Target, a dynein light chain from *Ananas comosus* (pineapple), possibly one domain of it: MAEGAAASVARLRVSDNNRKKPAAKITLKSADMAEEMREEVFCCARAAFDGHAMEKDVAEYIKKEFDRNHGPTWHCIVGGNFGSFVTHETNHFIYFYIESKAGLLFKSG
Starting binder, a nanobody: QVQLQESGGGLVQAGGSLRLSCAASGSISSRSVMGWYRQAPGKQREFVAISYSTGEAYAGSVKGRFTISRDNAKNTVYLQMNSLEPEDTAVYYCNVRLGLTDYWGQGTQVTVSA

Predicted complex (target, then binder):
Amino acid sequence: MAEGAAASVARLRVSDNNRKKPAAKITLKSADMAEEMREEVFCCARAAFDGHAMEKDVAEYIKKEFDRNHGPTWHCIVGGNFGSFVTHETNHFIYFYIESKAGLLFKSG
Amino acid sequence: QVQLQESGGGLVQAGGSLRLSCAASGSISSRSVMGWYRQAPGKQREFVAISYSTGEAYAGSVKGRFTISRDNAKNTVYLQMNSLEPEDTAVYYCNVRLGLTDYWGQGTQVTVSA
Repeated sequence: MAEGAAASVARLRVSDNNRKKPAAKITLKSADMAEEMREEVFCCARAAFDGHAMEKDVAEYIKKEFDRNHGPTWHCIVGGNFGSFVTHETNHFIYFYIESKAGLLFKSG
Repeated sequence: QVQLQESGGGLVQAGGSLRLSCAASGSISSRSVMGWYRQAPGKQREFVAISYSTGEAYAGSVKGRFTISRDNAKNTVYLQMNSLEPEDTAVYYCNVRLGLTDYWGQGTQVTVSA
């Protein structure tokens, strides 16, 4: 079925397509992050969950993407239910849900 | 196994335009993530643009001037580069990500003269 079955930047492109499956629902819970970067996180998280079933693989995907695109060092946690408290660089923290899973992404290092 | 071939690079004067293409051979899906990175002499490779199935993202330095697009039927990603500046001079690399594996092209040179 699916294998690897989503910014103001995306708004500049006609990114609608003939997708047969609607984009995963994302709920922002908390952020210290610019709006364009938040939208990038959501697109990246959707791609990660489309491509991977295991939460550790999703987290690795997102972390590596952000290290590549924005420089190290990012940390990512994905799971169903967890508490967390982290120190992060200003403007580099986001906590969100994608469907029923929580995602935490922040830069520290 | 994915092989990538970039094309469309060249020499252009500042203010000009170029369109890069990257054709992927092998088995990729419309959900693969495709992107463009660049490396100028003496610098680290840097992000330019990325196409997710649900949207795109751009480096701040190219936002509004560059547009990524893809044709999934042809397994091809494009980078339309407008209003080119000398600072855009670099080797441009195509990237395809399948799962946790990255595939890279050999690169195409873009040179923007003043």

The site was mostly helical. One stretch of the target ran from Glu36 through Cys43, Cys44 and Ala47 to Asp50, and another from Asp57 through Tyr61 and Glu65 to Asn69. Loop residues Lys21, Pro22, Ala23 and His52 lay at the edges. It therefore offered a small patch of cysteine and alanine among many charged side chains.

In the starting model, the binder's Tyr52 (CDR2) lay against Cys43, Cys44, Ala47 and Glu65 and hydrogen-bonded to Glu65. From CDR3, Arg97 paired with Glu65, Asp102 paired with Arg68, and Leu100 rested on His52 and Tyr61. Framework residues Tyr37, Phe47 and Lys63 also made contact, as did Arg31 in CDR1. Binder numbering is sequential, not an antibody scheme.

Structures and outcomes here all come from a prediction model, not from measurement, and real binding may differ. Each trial altered the reference, the best design so far. A variant replaced it only if predicted to be better.

## Trial 1: Y52E

This change replaced the binder's Tyr52, in CDR2, with glutamate. The variant was predicted to bind far worse. Tyr52 had covered Cys43, Cys44 and Ala47 and hydrogen-bonded to Glu65. The model could not place the variant reliably, so its new contacts are unknown. A likely reason is that a charged side chain without a ring could not replace tyrosine on this patch.

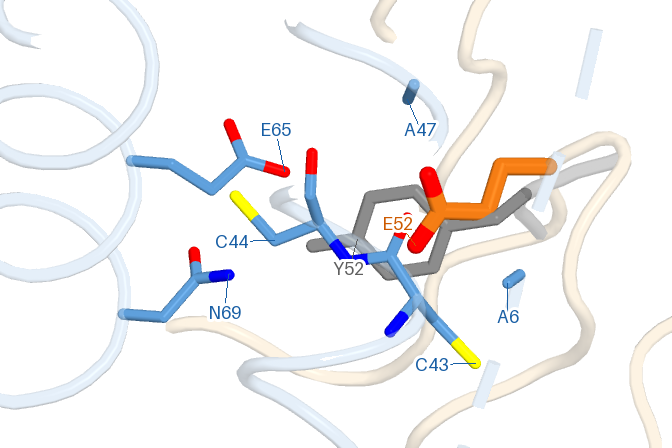
Y52E laid onto the earlier pose, with the old side chain gray, the new one orange, and target residues including Cys43, Cys44, Ala47 and Glu65 blue. Each close-up shows one of several predicted models, with close polar atoms joined by dashes; the discussion ignores those that don't recur across predictions.

## Trial 2: Y52W + L100W

Two tryptophans went in, one at Tyr52 and one at Leu100 in CDR3, where leucine had rested on the target's His52 and Tyr61. The modelled interface deteriorated severely, and no dependable pose emerged. Tryptophan keeps an aromatic ring but is bulkier than either original residue, so crowding is a plausible cause. The trial could not say which position was to blame.

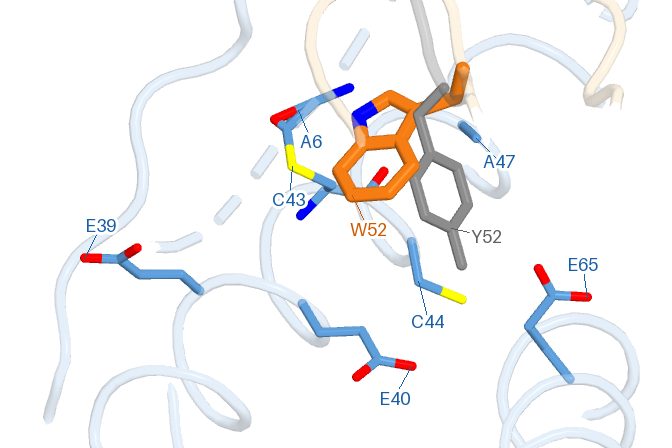
Y52W laid onto the earlier pose, near Cys43, Cys44, Ala47 and Glu65 of the target.

## Trial 3: S53R + E56I + R97F

Two of these changes were in CDR2 and one in CDR3. Together they came out far behind the reference in the prediction. Ser53 and Glu56 had made no lasting contact with the target, whereas Arg97 had paired with Glu65 and lain against Tyr61, though close to the like-charged Arg68. Phenylalanine cannot form that charge pair, which may have contributed. With the variant's pose uncertain, the three effects could not be separated.

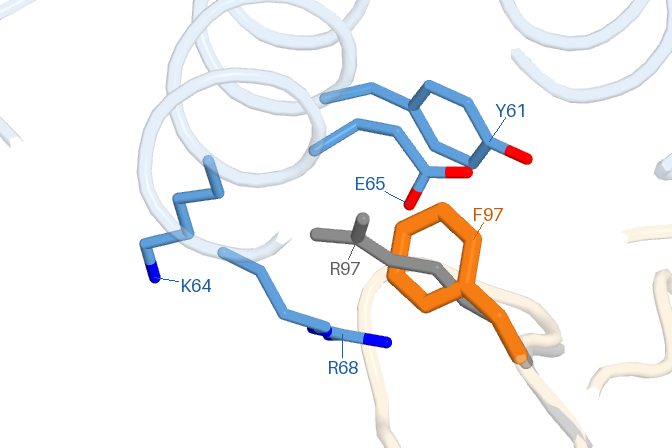
R97F laid onto the earlier pose, with Tyr61, Lys64, Glu65 and Arg68 of the target.

## Trial 4: Y52R + S53D + E56D

All three changes fell in CDR2. The predicted effect was strongly negative, again without a trustworthy pose. Only Tyr52 had held firm contacts before. Arginine could in principle pair with Glu65, but it lacks the aromatic ring that had covered the cysteines and Ala47, which may be why it failed. Any part played by the two aspartates remained unresolved.

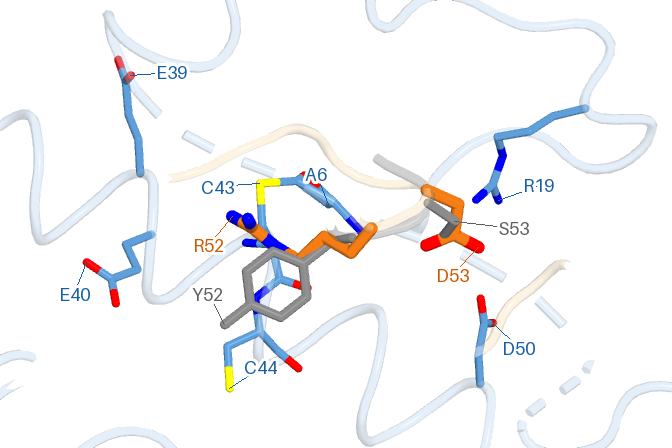
Y52R and S53D laid onto the earlier pose, near Cys43, Cys44 and Asp50 of the target.

## Trial 5: I50N + E56H + L100F

This trial changed Ile50 and Glu56 in CDR2 and Leu100 in CDR3. The variant came out ahead in the prediction and became the new reference. Ile50 had only grazed Glu65 and Asn69, while Asn50 hydrogen-bonded to Glu65. His56 made slight contact with Cys43. Phe100 lay against Glu60, Tyr61 and Lys64, where its larger aromatic surface may have helped.

The pose also shifted. Thr54 now hydrogen-bonded to the backbone of the target's Cys43, Phe47 reached Glu40, and Lys63 exchanged its salt bridge with Glu36 for one with Glu39. The gain belonged to the set, not to any single change.

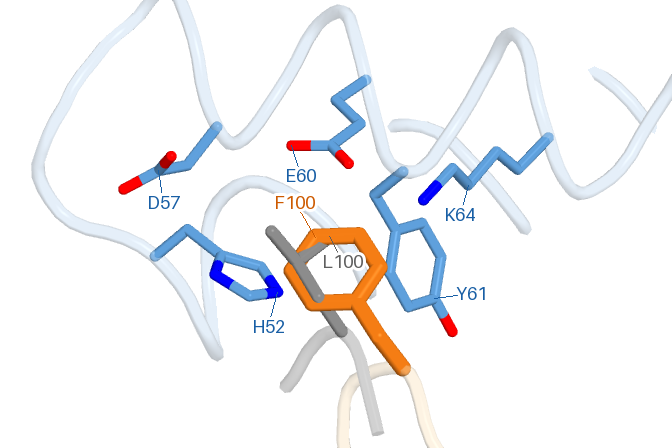
L100F beside His52, Asp57, Glu60, Tyr61 and Lys64 of the target.

## Trial 6: S53T

Ser53, in CDR2, became threonine. The prediction put the variant level with the reference, which stayed in place. Serine had touched Asp50 only lightly, and threonine made no lasting contact. The extra methyl group apparently found nothing useful to cover.

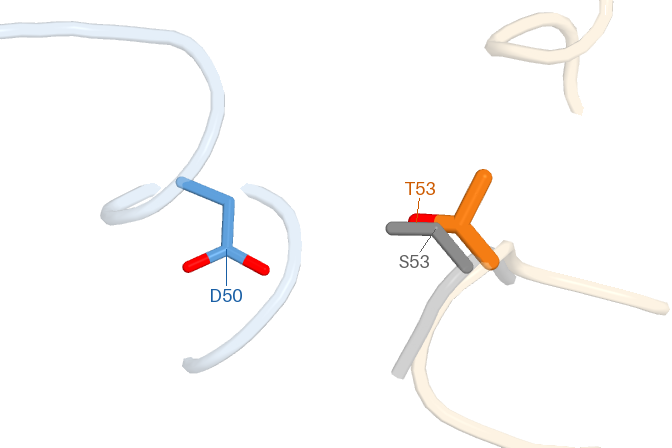
S53T near Asp50 of the target.

## Trial 7: Y52F

This change removed only the hydroxyl group of Tyr52. A large predicted loss followed. Phe52 still covered Cys43, Cys44 and Ala47, but the hydrogen bond to Glu65 was gone. The pose shifted, and Arg97 gained packing on Tyr61 and Glu65 without rescuing the design. The ring alone was evidently not enough here, and the lost polar contact is the likeliest reason.

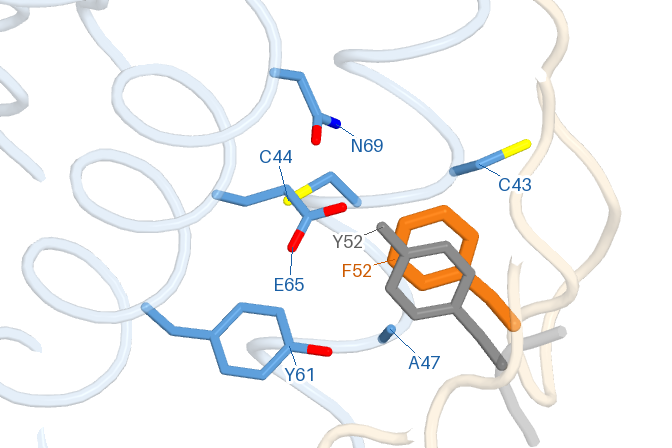
Y52F near Cys43, Cys44, Ala47, Tyr61, Glu65 and Asn69 of the target.

## Trial 8: Y52I

Isoleucine replaced the same tyrosine. The variant was predicted to bind far worse, and its pose could not be trusted. Isoleucine is greasy enough for a cysteine and alanine patch, but it has neither an aromatic ring nor a hydroxyl group, and lacking both probably hurt.

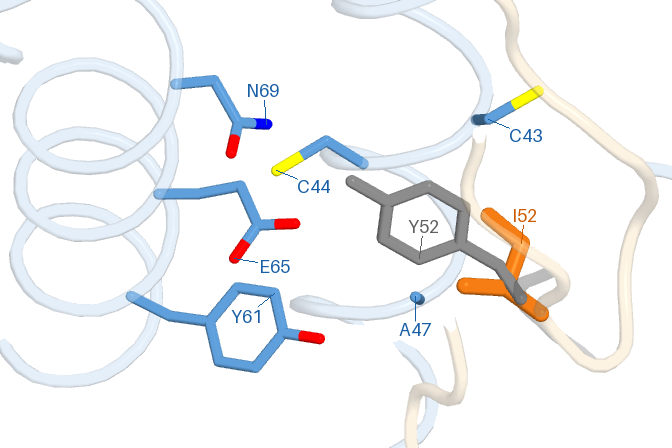
Y52I laid onto the earlier pose, near Cys43, Cys44, Ala47 and Glu65 of the target.

## Trial 9: G55N

Gly55, a CDR2 residue that just brushed Cys43, became asparagine. The modelled interface deteriorated badly, even though Asn55 packed against Cys43 and hydrogen-bonded to Arg46. Meanwhile Tyr52 left Cys43 and Glu65 for Arg46 and Asp50. The added side chain probably displaced Tyr52, costing more than its own contacts returned.

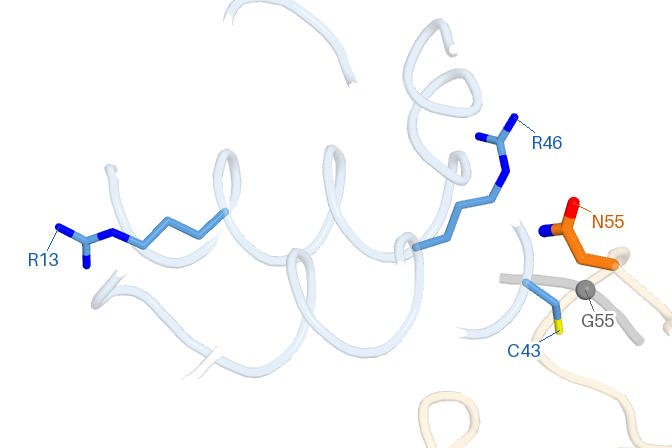
G55N near Arg13, Cys43 and Arg46 of the target.

## Trial 10: R31N + F100L

One change was in CDR1, and the other restored the original leucine in CDR3. The predicted effect was close to neutral, so the reference stood. Arg31 had hydrogen-bonded to the backbone of the target's Asp50, and Asn31 made no steady contact. Leu100 only skimmed Glu60 and Lys64, where Phe100 had packed firmly. The contacts do not explain why these losses cost so little; opposing effects could have cancelled.

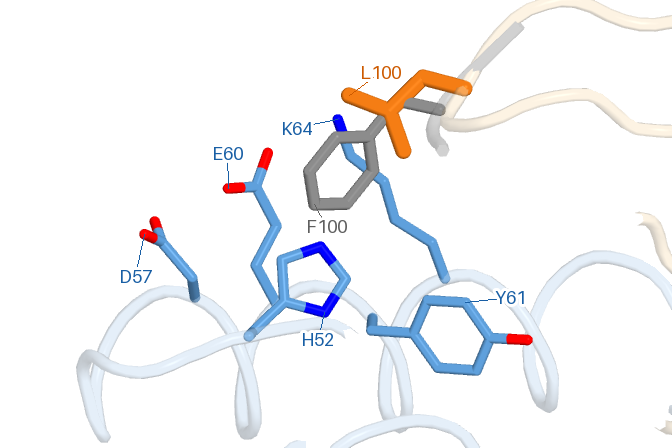
F100L near His52, Asp57, Glu60, Tyr61 and Lys64 of the target.

## Trial 11: A57S + F100M + D102Y

This set touched the end of CDR2 and two places in CDR3. It came out behind in the prediction. Ser57 kept the packing on Glu40, and Met100 kept Glu60 and Tyr61 but not Lys64. Tyr102 lost aspartate's salt bridge with Arg68, though it packed there and formed new hydrogen bonds with Glu65 and the backbone of Lys64. Losing that charge pair may have mattered most, but the changes were not tested apart.

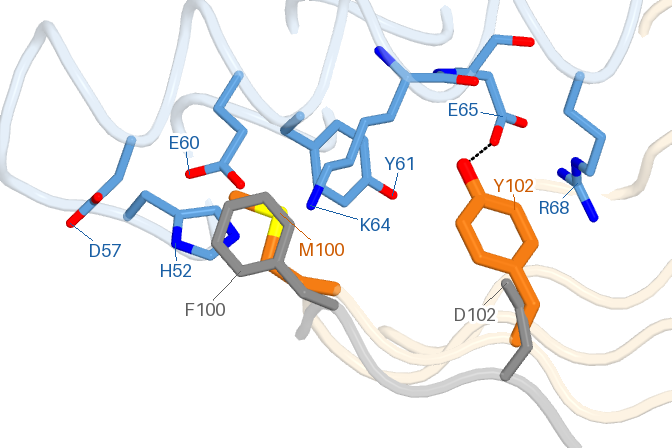
F100M and D102Y near Tyr61, Lys64, Glu65 and Arg68 of the target.

## Trial 12: R31K + T54K

Lysine replaced Arg31 in CDR1 and Thr54 in CDR2. The result was a plain predicted loss. Lys31 barely reached Asp50 and lost arginine's hydrogen bond to its backbone. Thr54 had hydrogen-bonded to the backbone of Cys43 and packed on Arg46; Lys54 turned instead to Ala23 and the backbone of Lys21. Tyr52 also lost its packing on Glu65. These lost contacts may account for the result, but the share of each change is unclear.

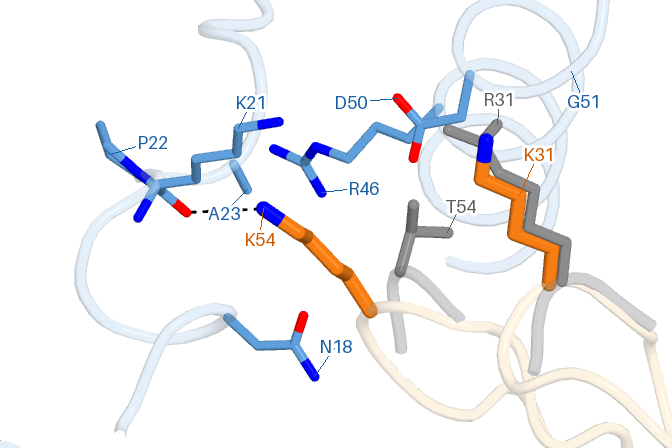
T54K and R31K near Lys21, Ala23, Arg46 and Asp50 of the target.

## Trial 13: Y52F + T54K + R97Y

Two CDR2 changes seen earlier were joined by a tyrosine at Arg97 in CDR3. The variant fell far behind the reference, with no reliable pose. Y52F had already carried a large predicted penalty alone, so it could account for much of this one. R97Y also removed the positive charge that had paired with Glu65.

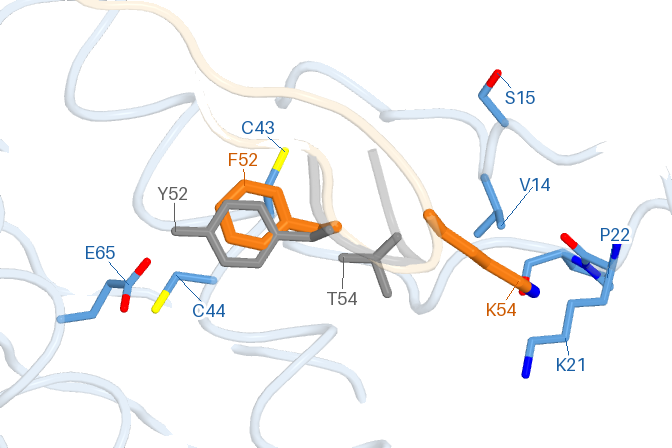
Y52F and T54K laid onto the earlier pose, near Lys21, Cys43, Cys44 and Glu65 of the target.

## Trial 14: S53D + R97K

Aspartate entered CDR2 at Ser53, and lysine replaced Arg97 in CDR3. The modelled interface improved, and this variant became the reference. Lys97 kept the salt bridge with Glu65 and packed on Tyr61, while remaining close to Arg68. Asp53, by contrast, sat near the like-charged Asp50. Tyr37 gained a hydrogen bond to Arg68, but Arg31 lost its bond to Asp50's backbone. The contacts give no clear reason for the gain, and neither change can claim it.

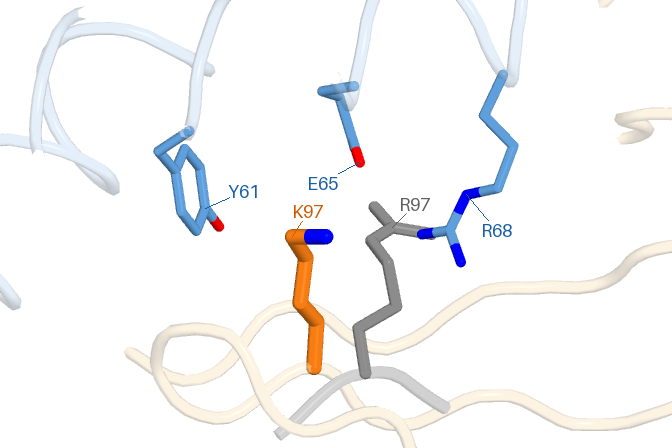
R97K near Tyr61, Glu65 and Arg68 of the target.

## Trial 15: G55P

Proline replaced Gly55 in CDR2. The predicted loss was large, and the pose was too uncertain to interpret. Glycine had only brushed Cys43, so little direct contact was at stake. Proline is bulkier and more rigid, which may have disturbed the loop.

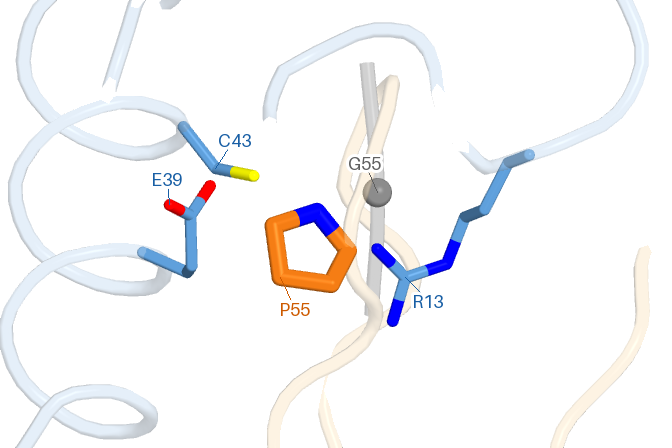
G55P laid onto the earlier pose, near Arg13, Glu39 and Cys43 of the target.

## Trial 16: D53R

Arginine replaced the aspartate at position 53. The variant was predicted to bind better and became the reference. Asp53 had faced a like charge on Asp50; Arg53 formed a salt bridge with it, packed on Lys21 and hydrogen-bonded to that residue's backbone. Arg31 regained its hydrogen bond to Asp50's backbone, and Phe47 its packing on Glu40. Swapping repulsion for attraction at Asp50 is the likely reason.

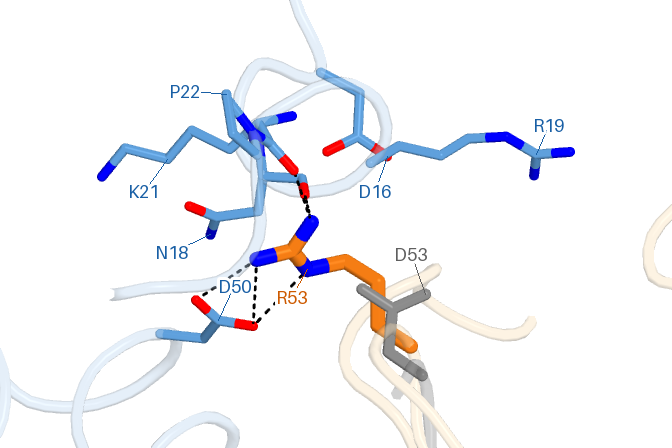
D53R near Asn18, Arg19, Lys21, Pro22 and Asp50 of the target.

## Final design

The variant from trial 16 was the best overall, with a large predicted gain over the start. It carried I50N, S53R, E56H, R97K and L100F: QVQLQESGGGLVQAGGSLRLSCAASGSISSRSVMGWYRQAPGKQREFVANSYRTGHAYAGSVKGRFTISRDNAKNTVYLQMNSLEPEDTAVYYCNVKLGFTDYWGQGTQVTVSA

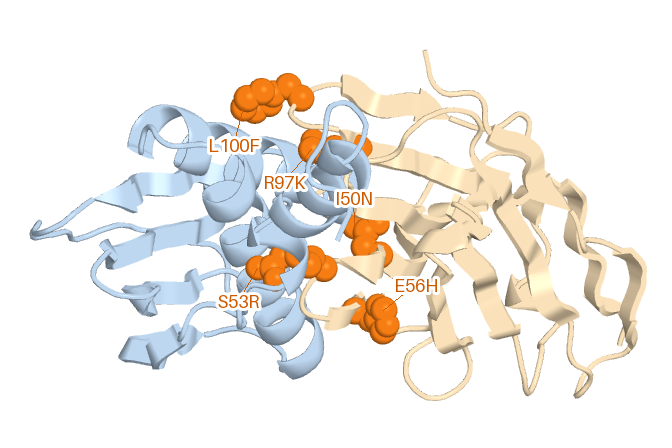
The whole final complex, with the target pale blue, the binder pale orange, and side chains that differ from the start shown as orange spheres.

## What this target wants from a binder

The predictions favor tyrosine at position 52, over Cys43, Cys44 and Ala47. Every replacement tried there, alone or in a set, came with a large predicted loss. Phenylalanine's failure suggests that the hydroxyl group matters, although the final model shows Asn50, not Tyr52, hydrogen-bonded to Glu65. Gly55 is best left alone, since both asparagine and proline were heavily penalized.

Near Asp50, position 53 favors a positive side chain. Arginine clearly helped in the final context, though an earlier set containing it failed. Position 97 seems to need a positive charge for Glu65: lysine sat in an improved design, while both sets with an aromatic there failed. Asp102 suits Arg68 and is probably worth keeping.

At position 100, a phenylalanine against Glu60, Tyr61 and Lys64 is reasonable, but its advantage over leucine is unproven. Asn50 and His56 arrived with it, so their separate value is unknown too. Thr54 is the safer choice over lysine, which appeared only in losing sets.

In short, the predictions favor a tyrosine on the small cysteine and alanine patch, surrounded by charges opposite to the target's own. They disfavor bulk at Gly55 and the loss of charge partners for Glu65 and, less certainly, Arg68.